Designing a minibinder against the thioesterase YigI

A glutamate sits on a loop between a valine and a glycine, offering a binder a charge, a short aliphatic stretch and accessible backbone all in one place. It belongs to our target, the medium/long-chain acyl-CoA thioesterase YigI from Pseudomonadota. Every structure and outcome here is a computed view of the interface, with no laboratory measurement behind it.

The target sequence is: MSLSPIQVSQGFNLMLGVQLLDWTAQGVTGQMRLRADMLNSAGIAHGGVYCSLLDFACGVAGCHAPEGEPRKFCVTLSLNTNFIASAVEGDLLTVRARRVGGGSRLFFAEAEIHNEDGALLAKGSGAFRHISPRNQDMRG

The starting binder, 81 residues long, is: SEEERIRRETAAFLRESAALIARIRRLSPFTAGQYENQVAVILRSAANPESLRRRMRRMLAIIRERLERLQAKAARGEPTD

Here is the predicted structure of the unmutated complex.
Amino acid sequence: MSLSPIQVSQGFNLMLGVQLLDWTAQGVTGQMRLRADMLNSAGIAHGGVYCSLLDFACGVAGCHAPEGEPRKFCVTLSLNTNFIASAVEGDLLTVRARRVGGGSRLFFAEAEIHNEDGALLAKGSGAFRHISPRNQDMRG
Amino acid sequence: SEEERIRRETAAFLRESAALIARIRRLSPFTAGQYENQVAVILRSAANPESLRRRMRRMLAIIRERLERLQAKAARGEPTD
């Protein structure tokens, strides 16, 4: 890979292993390889993994800042997820998200997850609240 | 033909994966069940012959690696399930 991963402040997303491939005002693309510890009891991708990818991509998409402007941060208020198709260990999952509305305090975003063949695996939409870096610790 | 080649490759995949999974089942019945399901998903969801071939090869490599790790744990006297 010639592109560097884009870091987010949350340790969970780093543990998940999602790499950002592109991040612009128009949206975000990320990828993750499905691991054995990400499966449900039936041996396919856990729904929580899809939710985690969708949440990550939606938040990042709404937090894009142009070069030279302060970084933006957010917290999730709500996330609605539809699970469409199964994935197995070793599949490469691509998540794409975009901001679809909102203002300076709140934003809304949508995301989809596809496999290597372009098949739709899951869709999500959510509402997010912008926070300042000084206020990232909502309760100390 | 391409159709005949993919049929033969799929039959070989089913035979080999079943043999590896049977060996895994002796060490981890839960893991064996998961791989049985994943094999079934691959077979019913592949978009085209090249995708199917690629996913079958990847799954076999994954199953082989897992069996090796389970066998190593068993050799060390560690729990495998």
């Amino acid at each position: 890979m010639s592109l560097s991963p884009i870091q987010v402040s949350q340790g969970f997303n780093l543990m998940l292993g999602v790499q950002l491939l592109d991040w612009t005002a128009q949206g975000v693309t990320g990828q993750m390889r499905l691991r054995a510890d990400m499966l449900n009891s039936a041996g396919i991708a856990h729904g929580g993994v899809y939710c985690s990818l969708l949440d990550f991509a939606c938040g990042v998409a709404g937090c894009h800042a142009p070069e030279g402007e302060p970084r933006k941060f957010c917290v999730t208020l709500s996330l609605n997820t539809n699970f469409i198709a199964s994935a197995v260990e070793g599949d490469l999952l691509t998540v794409r998200a975009r901001r679809v509305g909102g203002g300076s305090r709140l934003f809304f975003a949508e995301a989809e997850i596809h496999n290597e063949d372009g098949a739709l695996l899951a869709k999500g939409s959510g509402a997010f609240r912008h926070i300042s870096p000084r206020n990232q610790d909502m309760r100390g | 033909s391409e159709e005949e080649r993919i049929r033969r490759e799929t039959a070989a995949f089913l035979r080999e994966s079943a043999a590896l999974i049977a060996r895994i089942r002796r060490l981890s019945p839960f893991t064996a069940g998961q791989y049985e399901n994943q094999v079934a998903v691959i077979l019913r969801s592949a978009a085209n012959p090249e995708s199917l071939r690629r996913r079958m090869r990847r799954m076999l490599a994954i199953i082989r690696e897992r069996l090796e790790r389970l066998q190593a744990k068993a050799a060390r006297g560690e729990p495998t399930d």

That glutamate is the target's Glu89, flanked by Val88 and Gly90. To one side lies the target loop from Asn40 to Gly43, and to the other an acidic patch of Asp91, Glu116 and Asp117, with Arg33 nearby. The binder's second helix runs past the Asn40 loop and Val88, while its third brings arginines to the acidic patch. Each mutant carries one substitution in the binder and is compared with the baseline, the best design up to that point.

One would expect the Gln38Thr mutant to bind much more weakly than the starting design. From the second helix, glutamine hydrogen bonds to the backbone of the target's Gly43 and Glu89 and rests against Gly43 and Val88. Threonine, probably too short to span that gap, retains only the Val88 contact. Binder residues Phe30, Asn37 and Met59 also lose their packing, and new contacts with the acidic patch do not compensate.

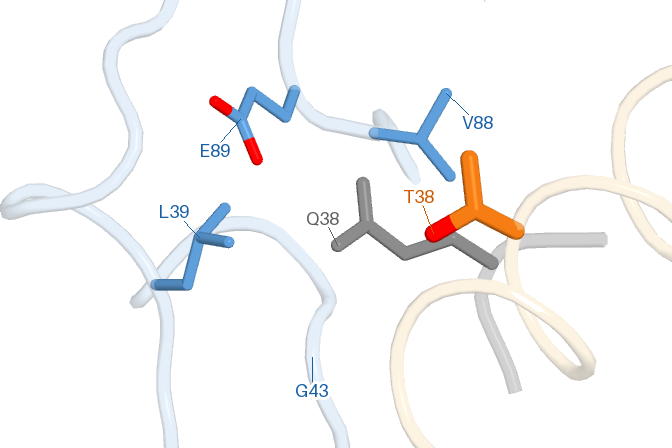
Gln38Thr near target Leu39, Gly43, Val88 and Glu89, with the old side chain gray, the new one orange and the target's residues blue. Only one of the repeated predictions is pictured each time, with dashes for its possible hydrogen bonds; only those that persist from model to model count as bonds in the text.

Our calculations indicate that Arg55Glu strongly disfavors complex formation. The arginine, on the third helix, forms a salt bridge with the target's Asp91. The mutant cannot be placed on the target with any confidence, so its contacts are unknown, but a carboxylate facing an acidic patch is likely to be repelled.

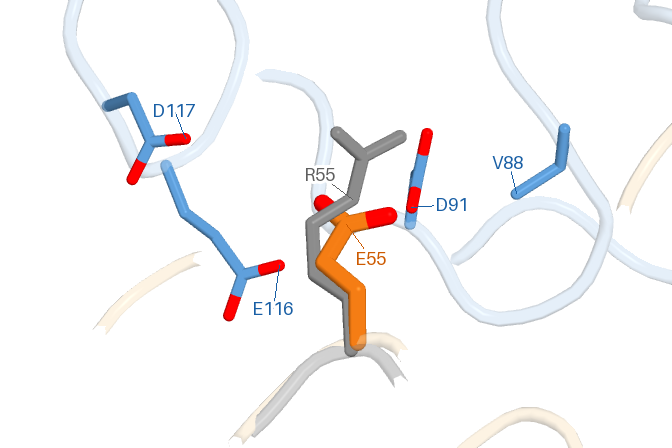
Arg55Glu laid onto the earlier design's pose, with target Val88, Asp91, Glu116 and Asp117.

The Met59Gln mutant is a keeper, predicted to bind better, and becomes the baseline. Methionine on the third helix lies against the target's Val88, whereas glutamine hydrogen bonds to the backbone of Glu89. The binder's Arg54 also gains a salt bridge with target Glu116. In exchange, binder Gln38 gives up its own bond to the Glu89 backbone, and both it and Asn37 lose some packing. An amide appears to suit this spot beside the target's main chain.

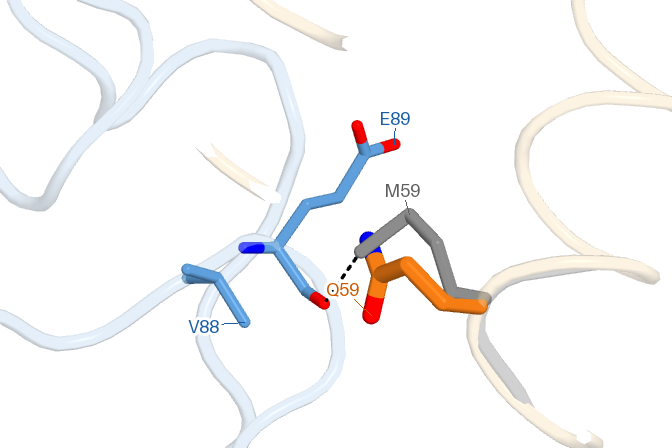
Met59Gln beside target Val88 and Glu89.

With Glu9Gln, modelled binding holds steady and the baseline stays. The position is on the first helix, where neither the acid nor the amide makes lasting contact with the target.

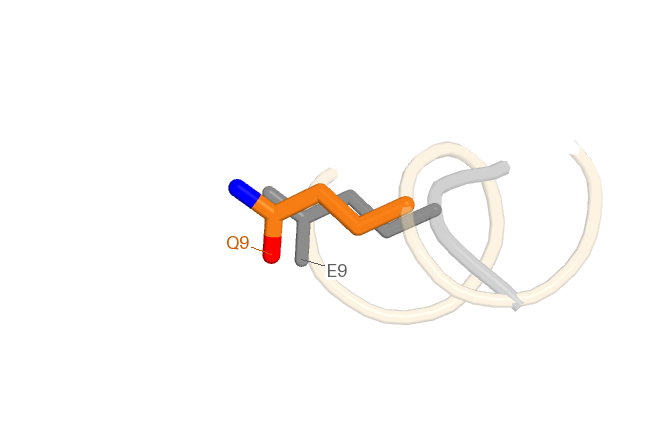
Glu9Gln, with no target residue close enough to draw.

We would expect Leu70Val to bind about as tightly as the baseline, so it is not adopted. This part of the third helix is clear of the target with either side chain, and shortening it seems to matter little.

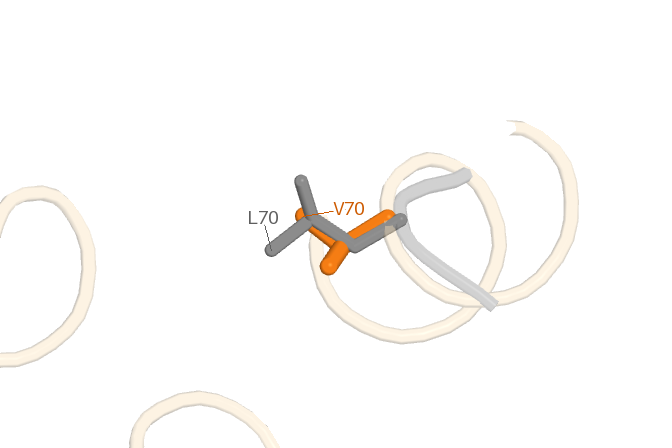
Leu70Val, with no target residue within drawing range.

By our calculations, Tyr35Asn works heavily against the complex. The tyrosine, on the second helix, both hydrogen bonds to the target's Glu89 and packs against it. Asparagine is polar too, but apparently lacks the reach and makes no stable contact. The bond from binder Gln59 to the Glu89 backbone disappears as well.

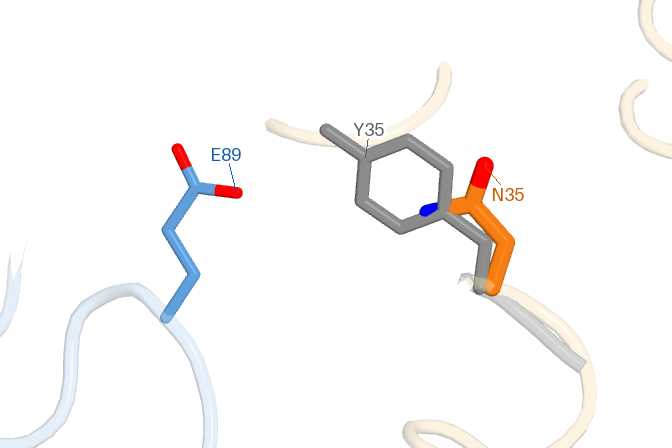
Tyr35Asn and target Glu89.

Ala47Val brings no predicted gain or loss, and is left behind. In the loop between the second and third helices, alanine and valine both rest against the target's Asp117. There seems to be room for the extra methyl groups, but no reward for them.

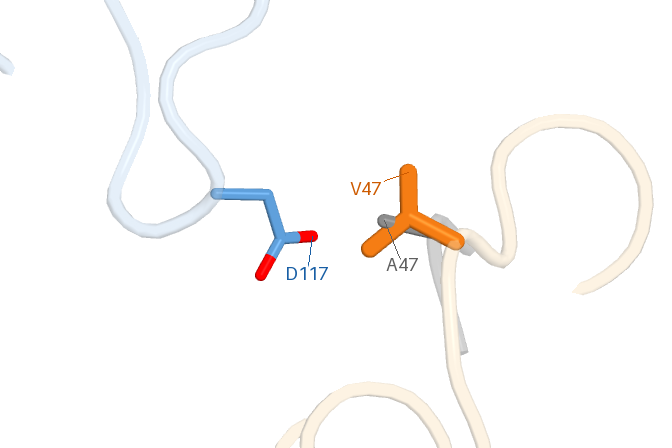
Ala47Val next to target Asp117.

On trying Ile62Asn, we see binding drop in the model. Isoleucine on the third helix packs against the target's Glu89. Asparagine keeps that contact and adds a hydrogen bond to the Glu89 backbone, as does binder Gln38, but Gln59 loses its bond there. Extra hydrogen bonds need not help, perhaps because here they come at the cost of a well-fitting nonpolar side chain.

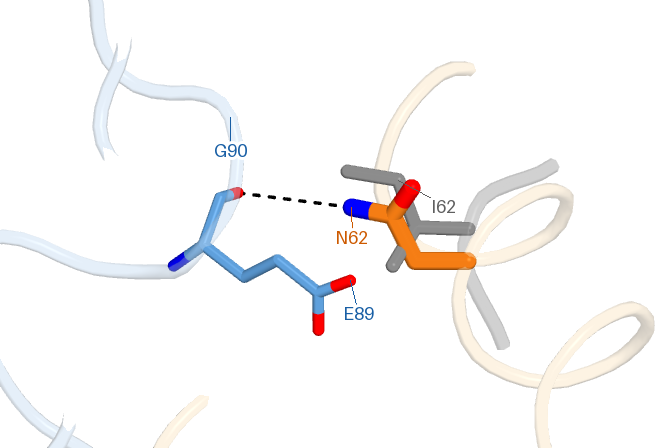
Ile62Asn with target Glu89 and Gly90.

One would expect weaker binding from Arg58Val. In the baseline this third-helix arginine forms salt bridges with the target's Asp91 and Glu116, lies along Gly90 and hydrogen bonds to its backbone. Valine does none of this, and binder Gln59 lets go of Glu89. The arginine does sit close to the like charge of target Arg33, but its favorable contacts appear to outweigh that.

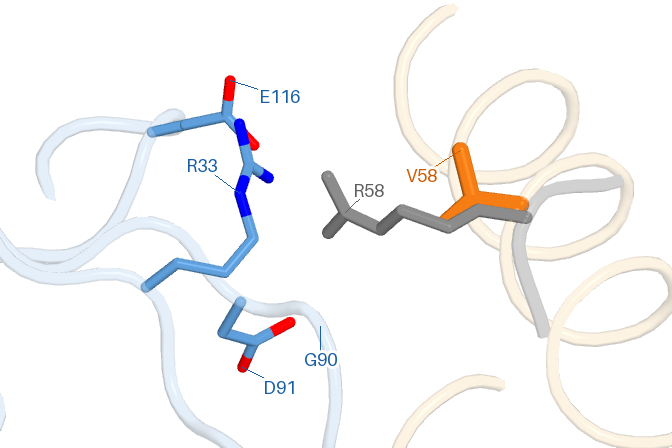
Arg58Val with target Arg33, Gly90, Asp91 and Glu116.

The calculations show Ala47Pro favoring complex formation, and it joins Gln59 in the baseline. Proline touches the target's Asp117 just as alanine does, so the changes lie nearby: binder Arg55 adds a salt bridge with Asp117, and Arg54 packs against target Glu116. Since valine makes no difference here, the likely cause is that the proline ring restricts the loop backbone and helps set the third helix against the acidic patch.

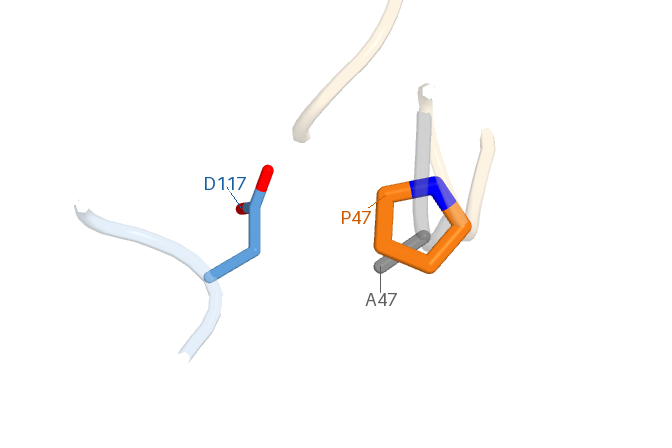
Ala47Pro beside target Asp117.

Phe30Lys is neither a gain nor a loss in the prediction, and the baseline stands. The second-helix phenylalanine leans on the target's Ser41, while lysine finds no lasting partner. Binder Gln34 picks up contacts with target Ser41 and Ala42, and binder Arg66 pairs with target Glu89, which may offset the loss. Arg54 no longer packs on Glu116.

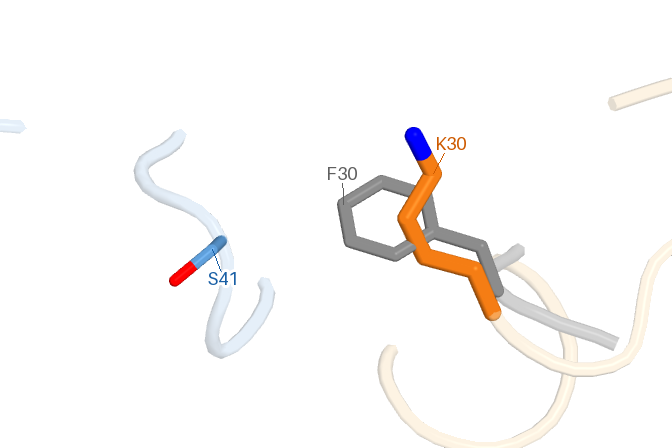
Phe30Lys and target Ser41.

With Arg55His, computed binding falls. The arginine now bridges the target's Asp91 and Asp117, whereas histidine manages only a hydrogen bond to Asp117, and binder Arg54 loses its packing on Glu116. Shorter and mostly neutral, histidine probably cannot replace a full positive charge between these acids.

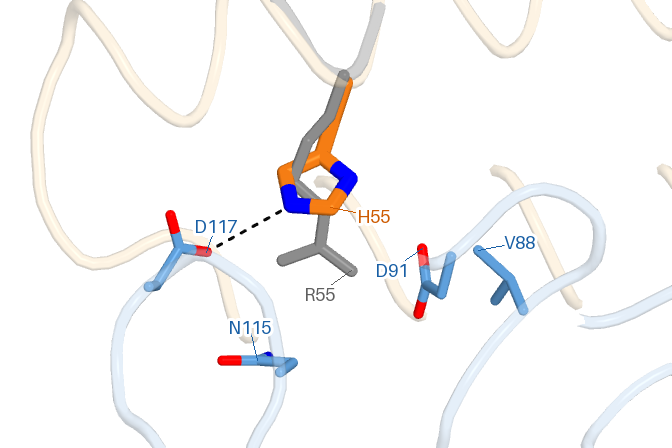
Arg55His with target Val88, Asp91, Asn115 and Asp117.

Arg58Tyr would be expected to bind far more weakly than the baseline. Tyrosine still covers the target's Gly90 and turns the like-charge encounter with Arg33 into a hydrogen bond. However, the salt bridges to Asp91 and Glu116 and the bond to the Gly90 backbone are gone, along with Arg54's packing and Gln59's hydrogen bond on the binder. As with valine, losing the charge seems costly, though the contacts do not explain why tyrosine fares worse.

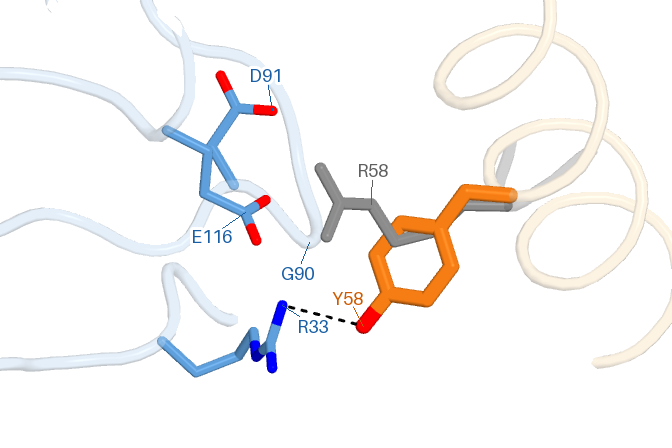
Arg58Tyr among target Arg33, Gly90, Asp91 and Glu116.

Our calculations indicate that Tyr35Arg disfavors the complex. Arginine replaces the tyrosine's hydrogen bond and packing with a salt bridge to the target's Glu89, and binder Arg66 pairs with that glutamate too. Binder Gln38 regains its packing on target Gly43, but Arg58 loses Asp91 and Arg54 its packing on Glu116. Reaching Glu89 may be why arginine suffers less than asparagine, yet charge apparently does not substitute for the ring.

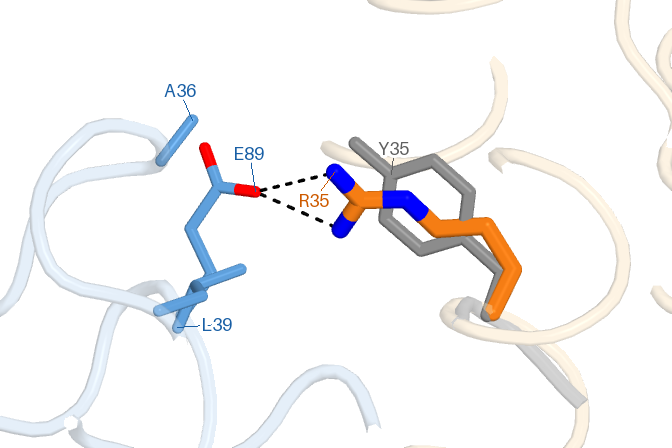
Tyr35Arg with target Ala36, Leu39 and Glu89.

The Arg55Tyr mutant is one to drop, with much poorer predicted binding. Like histidine, tyrosine offers only a hydrogen bond to the target's Asp117 in place of the salt bridges to Asp91 and Asp117, and binder Arg54 again loses its packing. Together with the glutamate mutant, this points to a need for positive charge. The ring's bulk may add to the penalty, although the contacts do not show it.

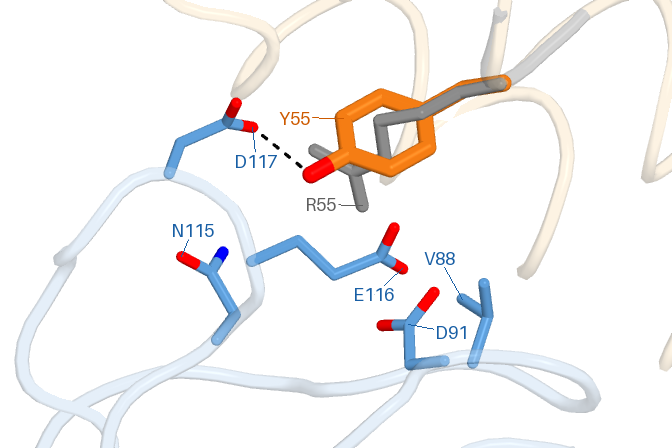
Arg55Tyr with target Val88, Asp91, Asn115, Glu116 and Asp117.

Trying Ile62Met lowers binding, according to the model. Methionine keeps isoleucine's contact with the target's Glu89 and extends to Gly90, but binder Gln59 loses its backbone bond and Arg54 its packing. Being hydrophobic is evidently not enough, and the shape of the side chain probably matters.

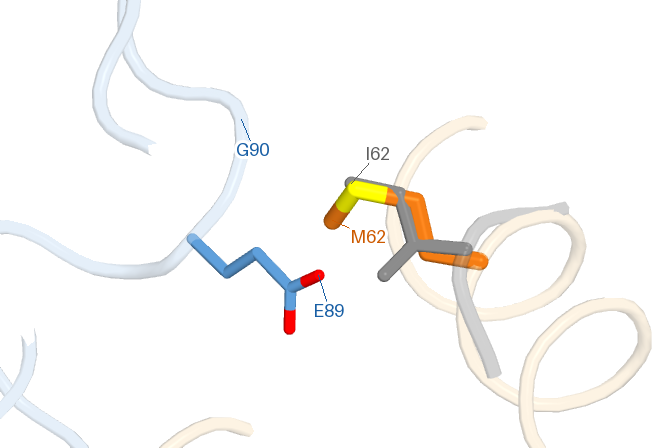
Ile62Met beside target Glu89 and Gly90.

One would expect Ser17Met to bind much as the baseline does, and it is not kept. Neither side chain engages the target from this first-helix position. Binder Arg54's packing on target Glu116 vanishes even here, which suggests that this contact is marginal and explains little by itself.

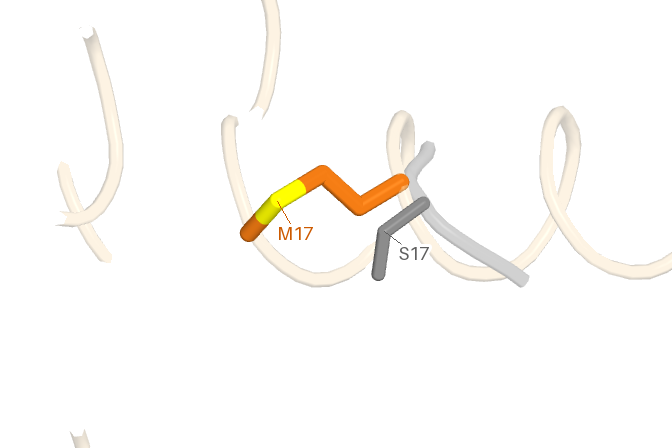
Ser17Met, with no target residue near enough to be shown.

In our calculations Pro47Glu makes the complex less favorable. Glutamate still touches the target's Asp117, but binder Arg55 loses its salt bridge to that residue and Arg54 its packing, while Arg66 gains a salt bridge with target Glu89. The substitution gives up proline's rigidity and puts an acid beside an acid, and either could contribute.

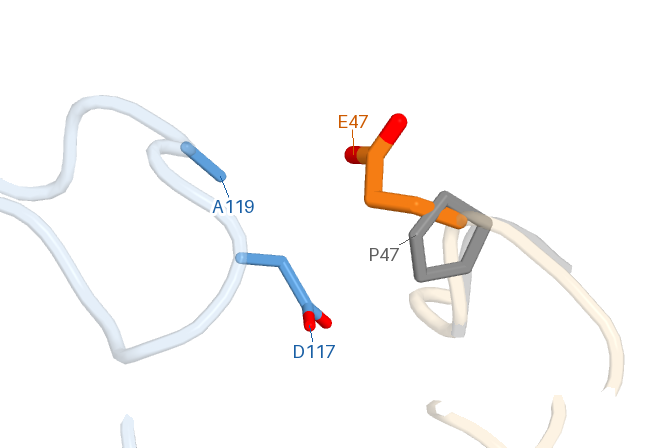
Pro47Glu with target Asp117 and Ala119.

The Ile62Thr mutant is a drop, predicted to bind less well. Threonine is branched like isoleucine and still meets the target's Glu89, but it is smaller and more polar. Binder Arg54 loses its packing and, as with asparagine and methionine here, Gln59 loses its bond to the Glu89 backbone. Isoleucine may therefore help hold that neighbor in place.

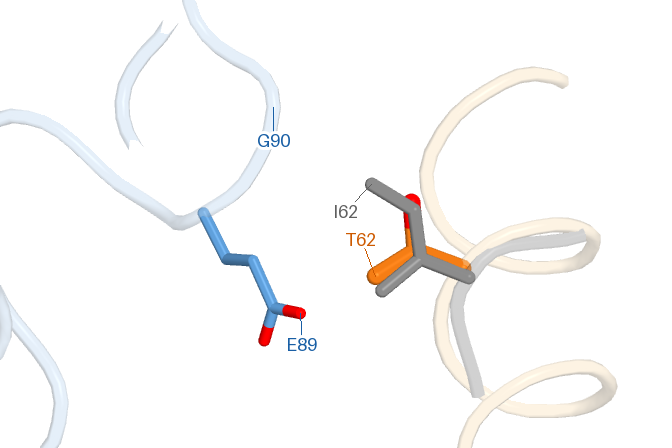
Ile62Thr next to target Glu89 and Gly90.

The best design overall carries Met59Gln and Ala47Pro. It is predicted to bind far better than the starting design, and its interface is modelled with confidence.

Its sequence is: SEEERIRRETAAFLRESAALIARIRRLSPFTAGQYENQVAVILRSAPNPESLRRRMRRQLAIIRERLERLQAKAARGEPTD

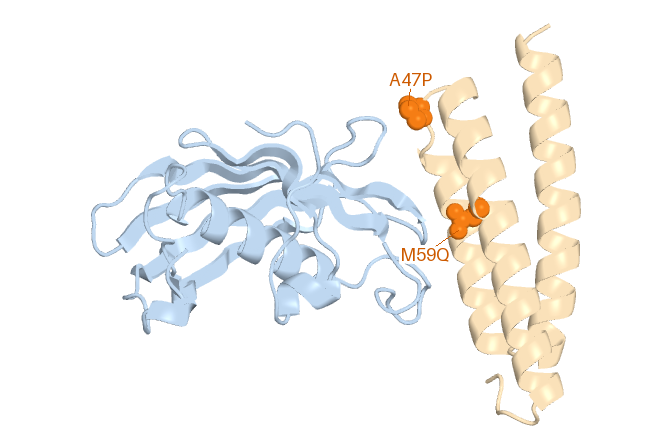
The whole final complex, target pale blue and binder pale orange, with the side chains that differ from the start as orange spheres.

Around the target's Glu89, the predictions favor a closely fitted set of binder side chains: tyrosine at 35 to pack and hydrogen bond, glutamine at 59 to meet the backbone, and isoleucine at 62 for its nonpolar shape. At 38 they favor glutamine, long enough to reach the backbone of target Gly43. Binder Val41 and Ile42 cover target Val88, and binder Gln34 and Asn37 bond to the Asn40 loop, though none of these is varied here.

At the target's Asp91, Glu116 and Asp117, the predictions favor long, positively charged side chains, especially the binder's arginines at 55 and 58, supported by Arg54 and a proline in the loop at 47. They disfavor acids facing this patch, neutral replacements for those arginines, short side chains at 35 and 38, and trading the fit of Tyr35 or Ile62 for a new polar contact. Binder positions 9, 17, 30 and 70 tolerate the substitutions tried, with no predicted benefit.